Client: My target is bacterial phosphopantothenoylcysteine decarboxylase: MLLRDRKMIVTGGPTREWLDPVRFISNPSTGRMGVAIAEACFGRSKDTVFIHGPIYAELLNAKKFRCTPVETTEDMLKAVLKELEENSVLIMAAAPADYSPENKVVKK

The starting nanobody, numbered sequentially, is: QVQLQESGGGLVQPGGSLRLSCIASGRLFSIFLIGWFRQVPGKERTFVSGILLGNDKTYYVNSVKGRFTISRDRAKNTVYLQMNSLKPEDTAVYYCAALDSETGEPYWGQGTQVTVSS

Here is the predicted structure of the unmutated complex.
Amino acid sequence: MLLRDRKMIVTGGPTREWLDPVRFISNPSTGRMGVAIAEACFGRSKDTVFIHGPIYAELLNAKKFRCTPVETTEDMLKAVLKELEENSVLIMAAAPADYSPENKVVKK
Amino acid sequence: QVQLQESGGGLVQPGGSLRLSCIASGRLFSIFLIGWFRQVPGKERTFVSGILLGNDKTYYVNSVKGRFTISRDRAKNTVYLQMNSLKPEDTAVYYCAALDSETGEPYWGQGTQVTVSS
Repeated sequence: MLLRDRKMIVTGGPTREWLDPVRFISNPSTGRMGVAIAEACFGRSKDTVFIHGPIYAELLNAKKFRCTPVETTEDMLKAVLKELEENSVLIMAAAPADYSPENKVVKK
Repeated sequence: QVQLQESGGGLVQPGGSLRLSCIASGRLFSIFLIGWFRQVPGKERTFVSGILLGNDKTYYVNSVKGRFTISRDRAKNTVYLQMNSLKPEDTAVYYCAALDSETGEPYWGQGTQVTVSS
């Protein structure tokens, strides 16, 4: 199946898990890898959506792909499932990684 | 490398119940979620329910909460969808899907038809 026919679902940035109304646990991530992947997919695929945790707004300036901000790991998963279609590809870059997709860090 | 086999679809009256089964086989070690999607002719597949394989946490779309229950049998690598209080709008082909954390490729079953009509 050609990339032109695929819906690319890219996750990126950190997530927050709240301990109480004031404190939370977060993974270290800037979202740069996810933005780079989403930008590479946009224009080459049928559709691209970037589902992301809290990241600096500057990373999204002038980007033309769809963005869905989320906060928690649970909300990120729900957003992924809402977007998932038969021809989707899920690229999970929701953790700090070097600038290669194969070196992403998975939080568990 | 993952195969999914659905079963349990059929024709029922409104208010009836069905239980769908999805048997997963193959290389399952990187699969983190198995779930159900449904598709009405002319529309795209939409999420119905899913279960995380690491901790059995479950998820539902709002329209099925309280009526559908997802569960699994770890020994049989089988995920079930118990569908109660079925409505005509639940009529669709139901697909089992598995999400792979390493490849990003979703795996899909062949689908099983559920028809709710009087």

Consultant: Every structure and outcome here is a computed prediction, with no binding measured.

Client: The nanobody's CDR2 residue Lys57 forms a salt bridge with target Glu74, while Tyr59 rests on Glu74, Leu77 and Lys78. Does Lys57→Trp with Tyr59→Met retain, exceed or fall short of the starting binding?

Consultant: It is predicted to fall short. Trp57 lies against Glu74 without pairing charges, and Met59 shifts to Leu81. Losing either the bridge or tyrosine's broad contact could be responsible.

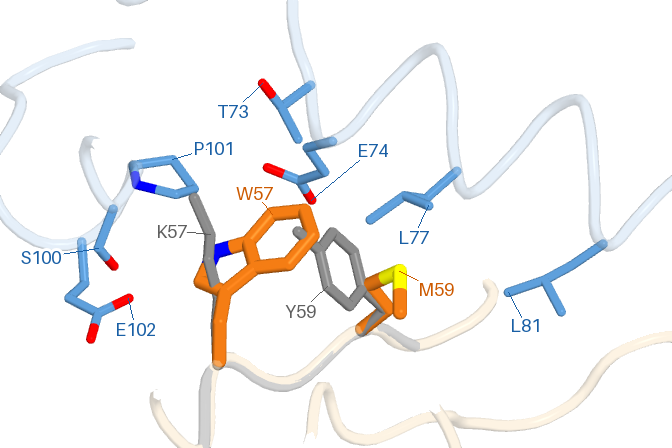
Lys57→Trp and Tyr59→Met near target Glu74, Leu77 and Leu81, with old side chains gray, new ones orange and target residues blue. Here and below, any dashes link polar atoms that lie close in one sampled model; the text counts only contacts that most of the models share.

Client: In CDR1, Leu33 contacts target Leu77 and Leu81; in CDR3, Gly104 hydrogen-bonds backbone to backbone with target Leu90. Suppose I claim Leu33→Gln with Gly104→Arg binds better. Agree or disagree?

Consultant: Disagree; predicted binding is far worse, with no reliable pose. Glutamine may be too polar for those leucines, or arginine too bulky beside the strand.

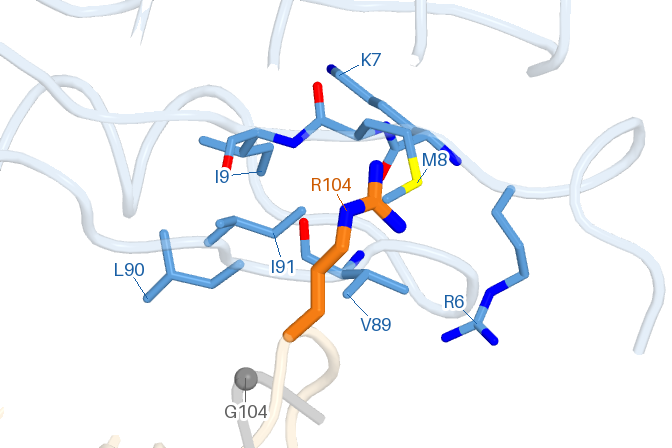
Gly104→Arg near target Val89, Leu90 and Ile91.

Client: Phe32 sits on target Met92, and Leu99 on target Leu84. Is Phe32→Ile with Leu99→Val worse than the incumbent?

Consultant: Yes, far worse in the prediction, and the nanobody cannot be placed confidently. Both replacements are smaller and branch near the backbone, so they may not reach their partners.

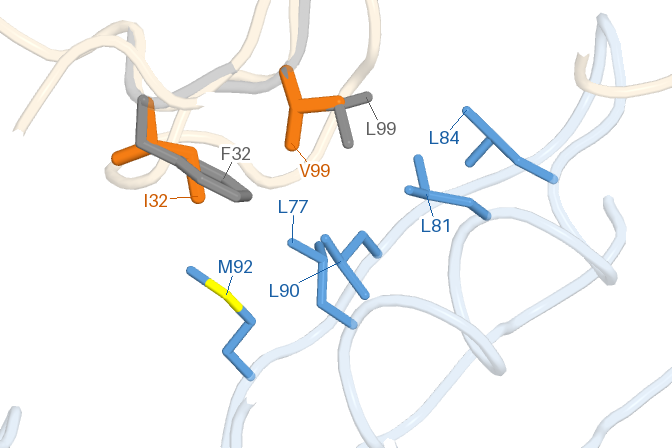
Phe32→Ile and Leu99→Val near target Leu84 and Met92.

Client: Does Phe32→Leu with Lys57→Gly, changing the residues that meet target Met92 and Glu74, destabilize the association?

Consultant: Yes, the modelled association is less stable. The pose shifts, Leu32 only grazes target Leu77, and Gly57 makes no lasting contact. Leu99 gains target Leu90, apparently too little compensation.

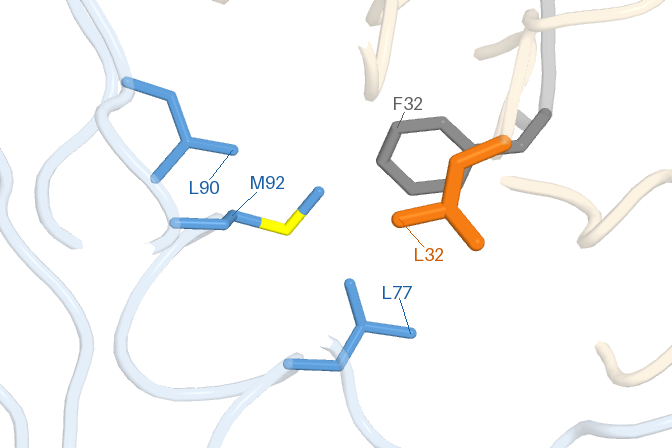
Phe32→Leu near target Leu77, Leu90 and Met92.

Client: What is the expected effect of Leu33→Ile with Gly104→Ala, at the contacts with target Leu77, Leu81 and Leu90?

Consultant: Essentially none. Ile33 keeps both leucines and Ala104 keeps the backbone bond, although Tyr59 and Pro106 each lose a contact. Such modest nonpolar changes seem to fit.

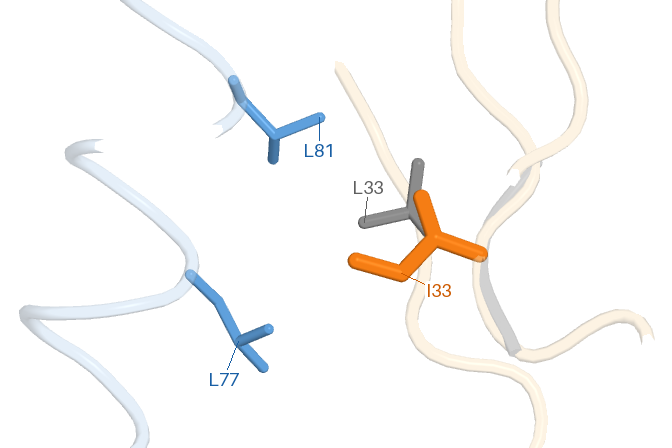
Leu33→Ile beside target Leu77 and Leu81.

Client: Tyr59 spans the target's helix, and Gly104 bonds to its Leu90. How does Tyr59→Lys with Gly104→Lys compare with the incumbent?

Consultant: It falls far short in the prediction, without a dependable pose. Lys59 might be repelled by target Lys78, or Lys104 might crowd the strand.

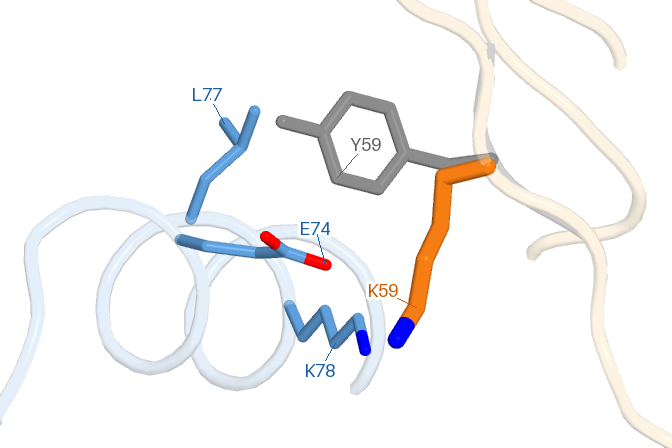
Tyr59→Lys near target Glu74, Leu77 and Lys78.

Client: In CDR3, Glu102 has no steady partner, while Glu105 forms a salt bridge with target Arg6. Would you agree that Glu102→Arg with Glu105→Pro binds better?

Consultant: Agreed, it is predicted to bind better and becomes the incumbent. Arg102 also lacks a partner, Pro105 brushes target Arg6, Ser88 and Val89, and the Phe32 and Pro106 contacts with Met92 and Ser88 fade. That doesn't explain the gain. Proline may stiffen the loop, or shedding negative charge may suit the target's nearby glutamates.

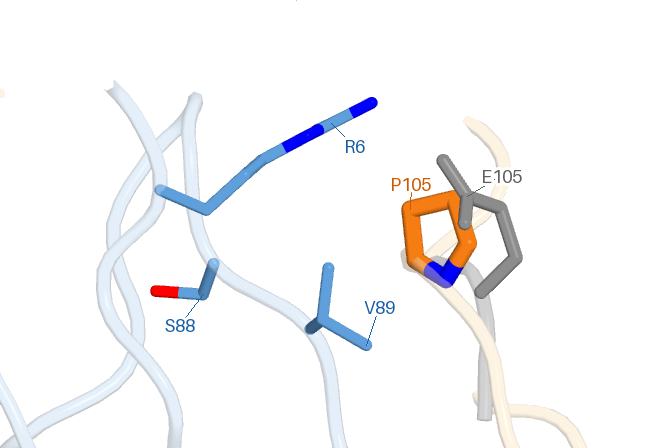
Glu105→Pro near target Arg6, Ser88 and Val89.

Client: Leu53 in CDR2 makes no consistent contact. Is Leu53→Val worse?

Consultant: No, it is predicted to be equivalent, so the incumbent stays. Val53 meets target Glu102, but a hydrocarbon probably gains little against a charged loop residue.

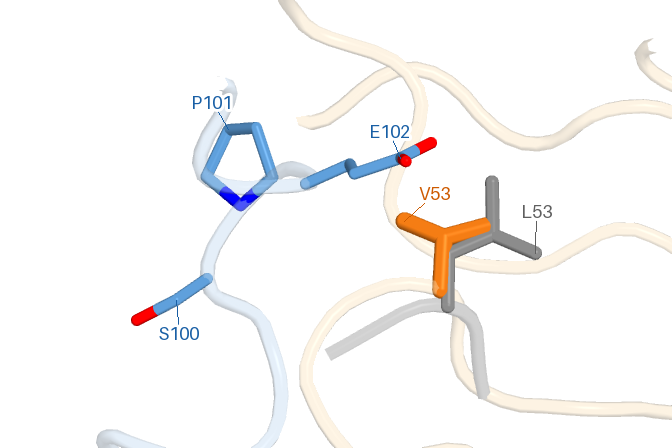
Leu53→Val near target Ser100, Pro101 and Glu102.

Client: Thr103 presses against target Ile91. Does Thr103→Gly make the complex less stable?

Consultant: No, it is computed to be more stable, and this variant takes over as incumbent. Gly103 lightly touches target Leu90 and Met92. Framework Trp108 gains a hydrogen bond to target Glu86's backbone, while Pro106 loosens from Leu84. Glycine's flexibility may let the loop settle along the strand.

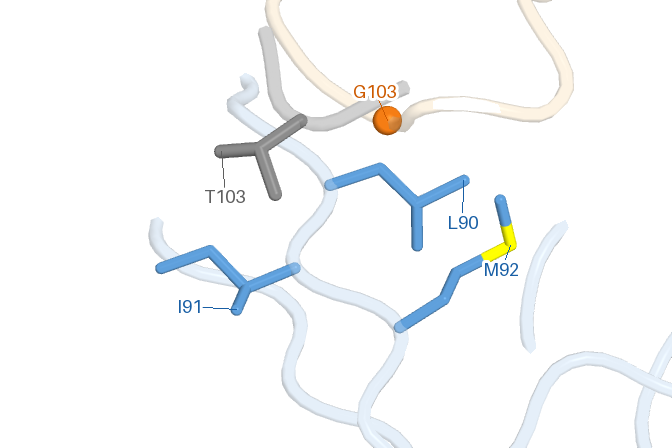
Thr103→Gly near target Leu90, Ile91 and Met92.

Client: Leu33 and Leu99 cover target Leu77, Leu81 and Leu84. What should I expect from Leu33→Phe with Leu99→Asp?

Consultant: Greatly diminished binding is expected, and no clear pose emerges. The ring may be oversized, and burying aspartate against leucine is probably costly.

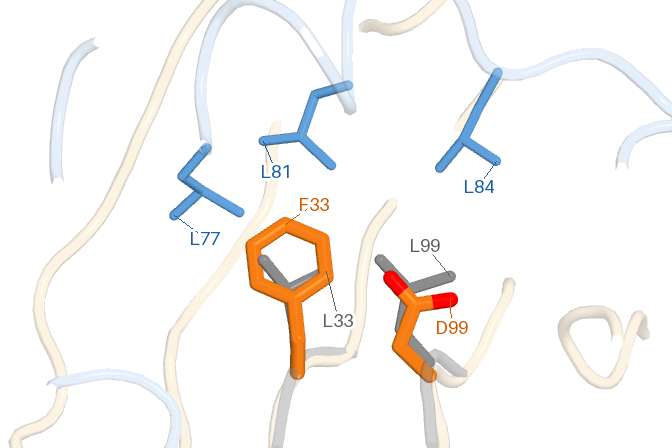
Leu33→Phe and Leu99→Asp near target Leu77, Leu81 and Leu84.

Client: Does Gly104→Asp alone, at the backbone bond to target Leu90, retain the incumbent's binding?

Consultant: It is predicted to fall far short, with no trustworthy placement. Considering the arginine, lysine and alanine variants too, I infer that this spot accepts only small, uncharged residues.

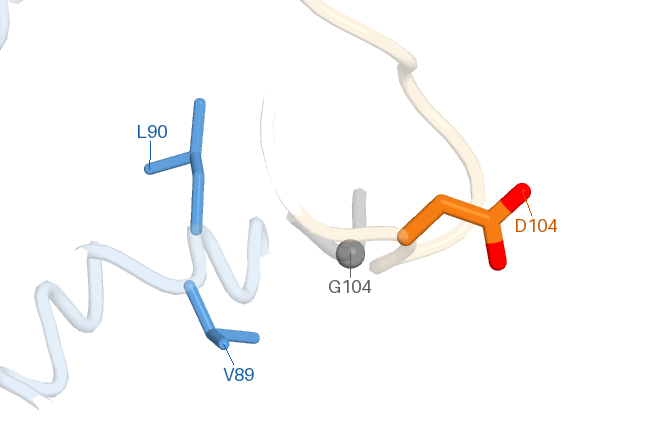
Gly104→Asp beside target Val89 and Leu90.

Client: Phe32 now rests on target Met92 and Tyr99. My claim is that Phe32→Ile alone improves binding. Do you agree?

Consultant: No, modelled binding is worse. Ile32 holds neither partner, and Lys57 loses its bridge to target Glu74. The ring's reach seems to matter, which also fits the leucine variant.

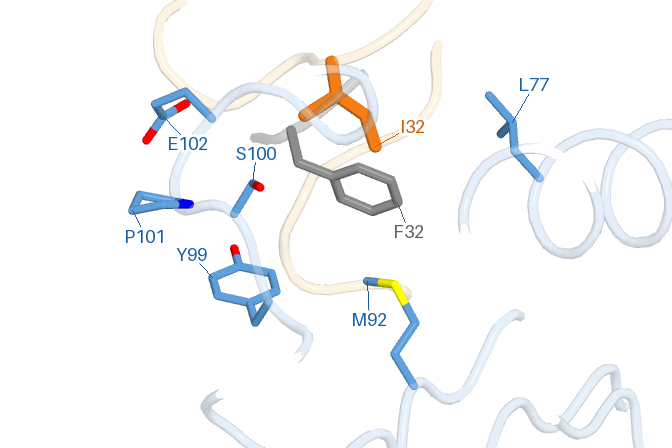
Phe32→Ile near target Met92 and Tyr99.

Client: Tyr59 lies across target Glu74, Leu77 and Lys78, while Pro106 skims Leu84 and Ser88. Is Tyr59→Trp with Pro106→Phe worse?

Consultant: Yes, predicted binding is much worse and the pose is uncertain. Either larger side chain could keep the surfaces apart.

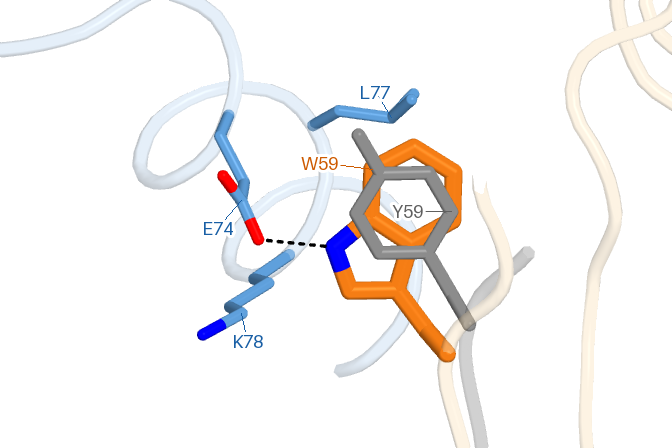
Tyr59→Trp near target Glu74, Leu77 and Lys78.

Client: Does Leu33→Lys alone, facing target Leu77 and Leu81, destabilize the association?

Consultant: Yes, severely in the prediction, leaving no convincing pose. The likely cause is a charge buried against two leucines with nothing to pair it.

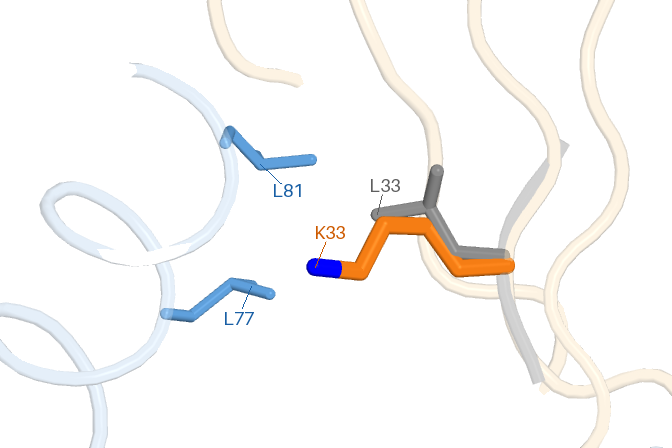
Leu33→Lys beside target Leu77 and Leu81.

Client: Phe29 grazes target Pro101 and Asn103, and Leu99 contacts target Leu84. What is expected of Phe29→Gly with Leu99→Met?

Consultant: Diminished binding is expected. Met99 keeps Leu84, which Pro106 and Trp108 now also engage, but Gly29 holds nothing and the nanobody's Arg74 loses its salt bridge with target Glu102. Glycine may loosen CDR1, or methionine may fit less snugly.

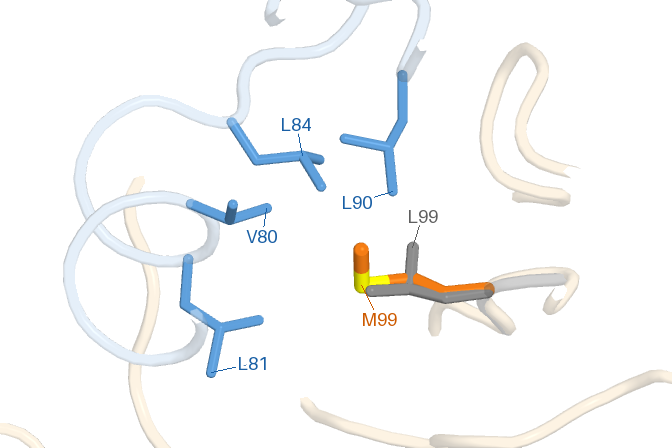
Leu99→Met near target Leu81, Leu84 and Leu90.

Client: Leu53 just reaches target Glu102, and Ser101 brushes target Met92, Tyr99 and Pro101. Does Leu53→Ile with Ser101→Arg retain, exceed or fall short of the incumbent's binding?

Consultant: It is predicted to retain it, and the incumbent stands. Ile53 has no steady contact, and Arg101 only skims Met92. The nanobody's Arg74 bridge disappears here too, so it may be dispensable.

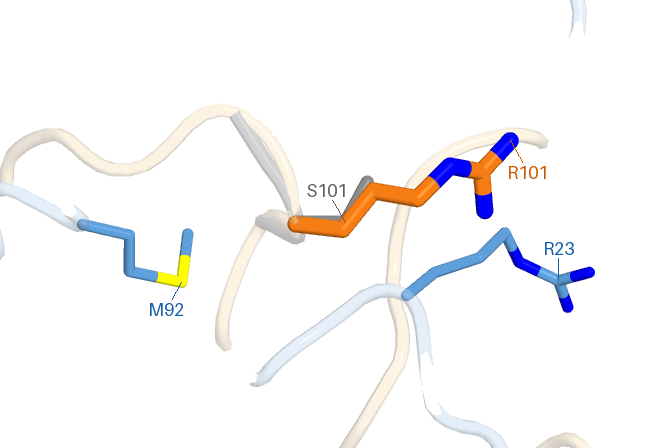
Ser101→Arg near target Arg23 and Met92.

Client: Phe29 lightly touches target Pro101 and Asn103. Say I claim Phe29→Ser binds better. Agree or disagree?

Consultant: Disagree; predicted binding is about equal, so Phe29 stays. Ser29 still grazes Pro101, suggesting that the ring contributes little.

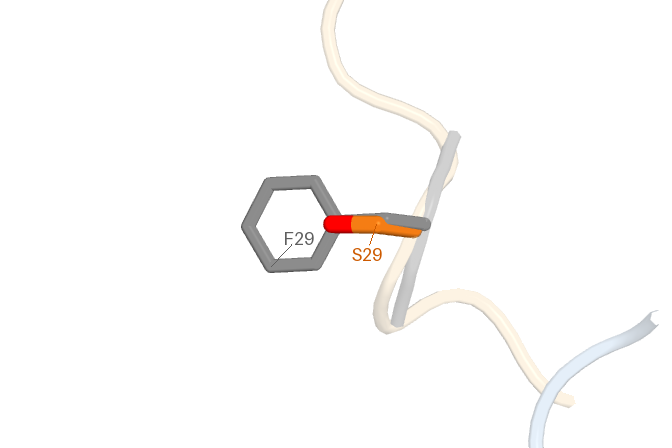
Phe29→Ser, with no target residue close enough to draw.

Client: Leu33 sits on target Leu77 and Leu81, with Pro106 brushing Leu84 and Ser88. Is Leu33→Tyr with Pro106→Ser worse?

Consultant: Yes, it is computed to be far worse. Ser106 gains packing on Leu84 and a backbone bond to Ser88, but Tyr33 keeps only Leu81. Pro105 loses target Val89, and Trp108 loses its bond to target Glu86. An oversized ring would fit the phenylalanine variant too, though neither was tested alone.

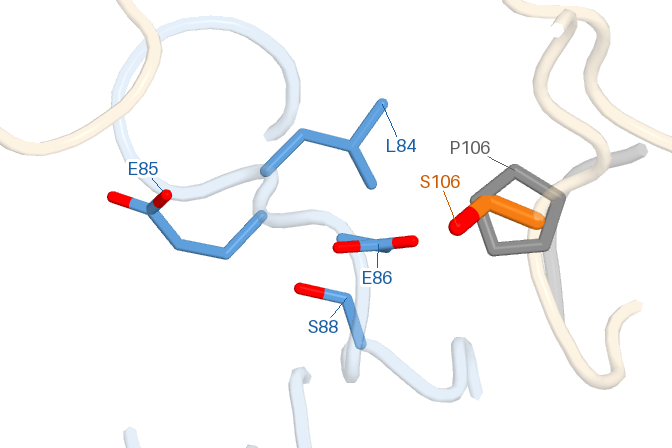
Pro106→Ser near target Leu84, Glu86 and Ser88.

Client: Which design is best overall?

Consultant: The one carrying Glu102→Arg, Thr103→Gly and Glu105→Pro, with a confidently modelled interface and far better predicted binding than the start: QVQLQESGGGLVQPGGSLRLSCIASGRLFSIFLIGWFRQVPGKERTFVSGILLGNDKTYYVNSVKGRFTISRDRAKNTVYLQMNSLKPEDTAVYYCAALDSRGGPPYWGQGTQVTVSS

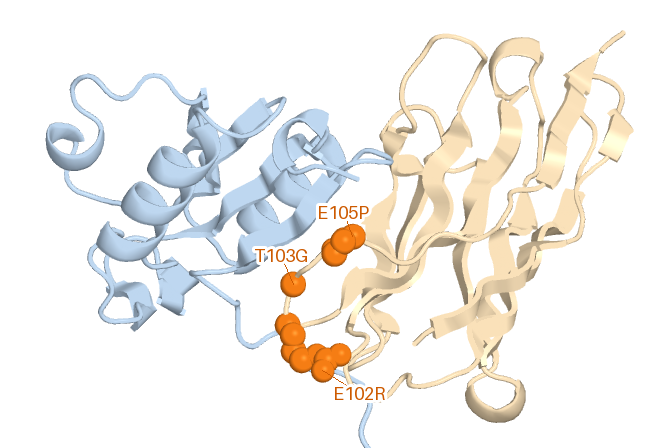
The final complex, target pale blue and nanobody pale orange, with changed side chains as orange spheres.

Client: What does this target want from a binder?

Consultant: The predictions favor nonpolar cover for its helical Leu77, Leu81 and Leu84, supplied by the nanobody's Leu33, Phe37, Phe47, Leu52, Tyr59 and Leu99. Position 33 suits leucine or isoleucine, and position 32 suits phenylalanine reaching target Met92 and Tyr99. Along the target's strand, they favor glycine at 103, glycine or alanine at 104 bonding to Leu90, and proline at 105, whose benefit is only seen together with Arg102.

Around this core, the nanobody's Lys57 pairs with target Glu74, Arg45 with target Glu86, and Arg72 and Arg74 with target Glu102, while Trp108 bonds to Glu86's backbone. Positions 29, 53 and 101 tolerate some change.

The predictions argue most clearly against charge at 33 or 104 and against shrinking Phe32. Rings at 33 and replacements for Lys57, Tyr59, Leu99 or Pro106 also look unfavorable, though that evidence comes only from paired mutations.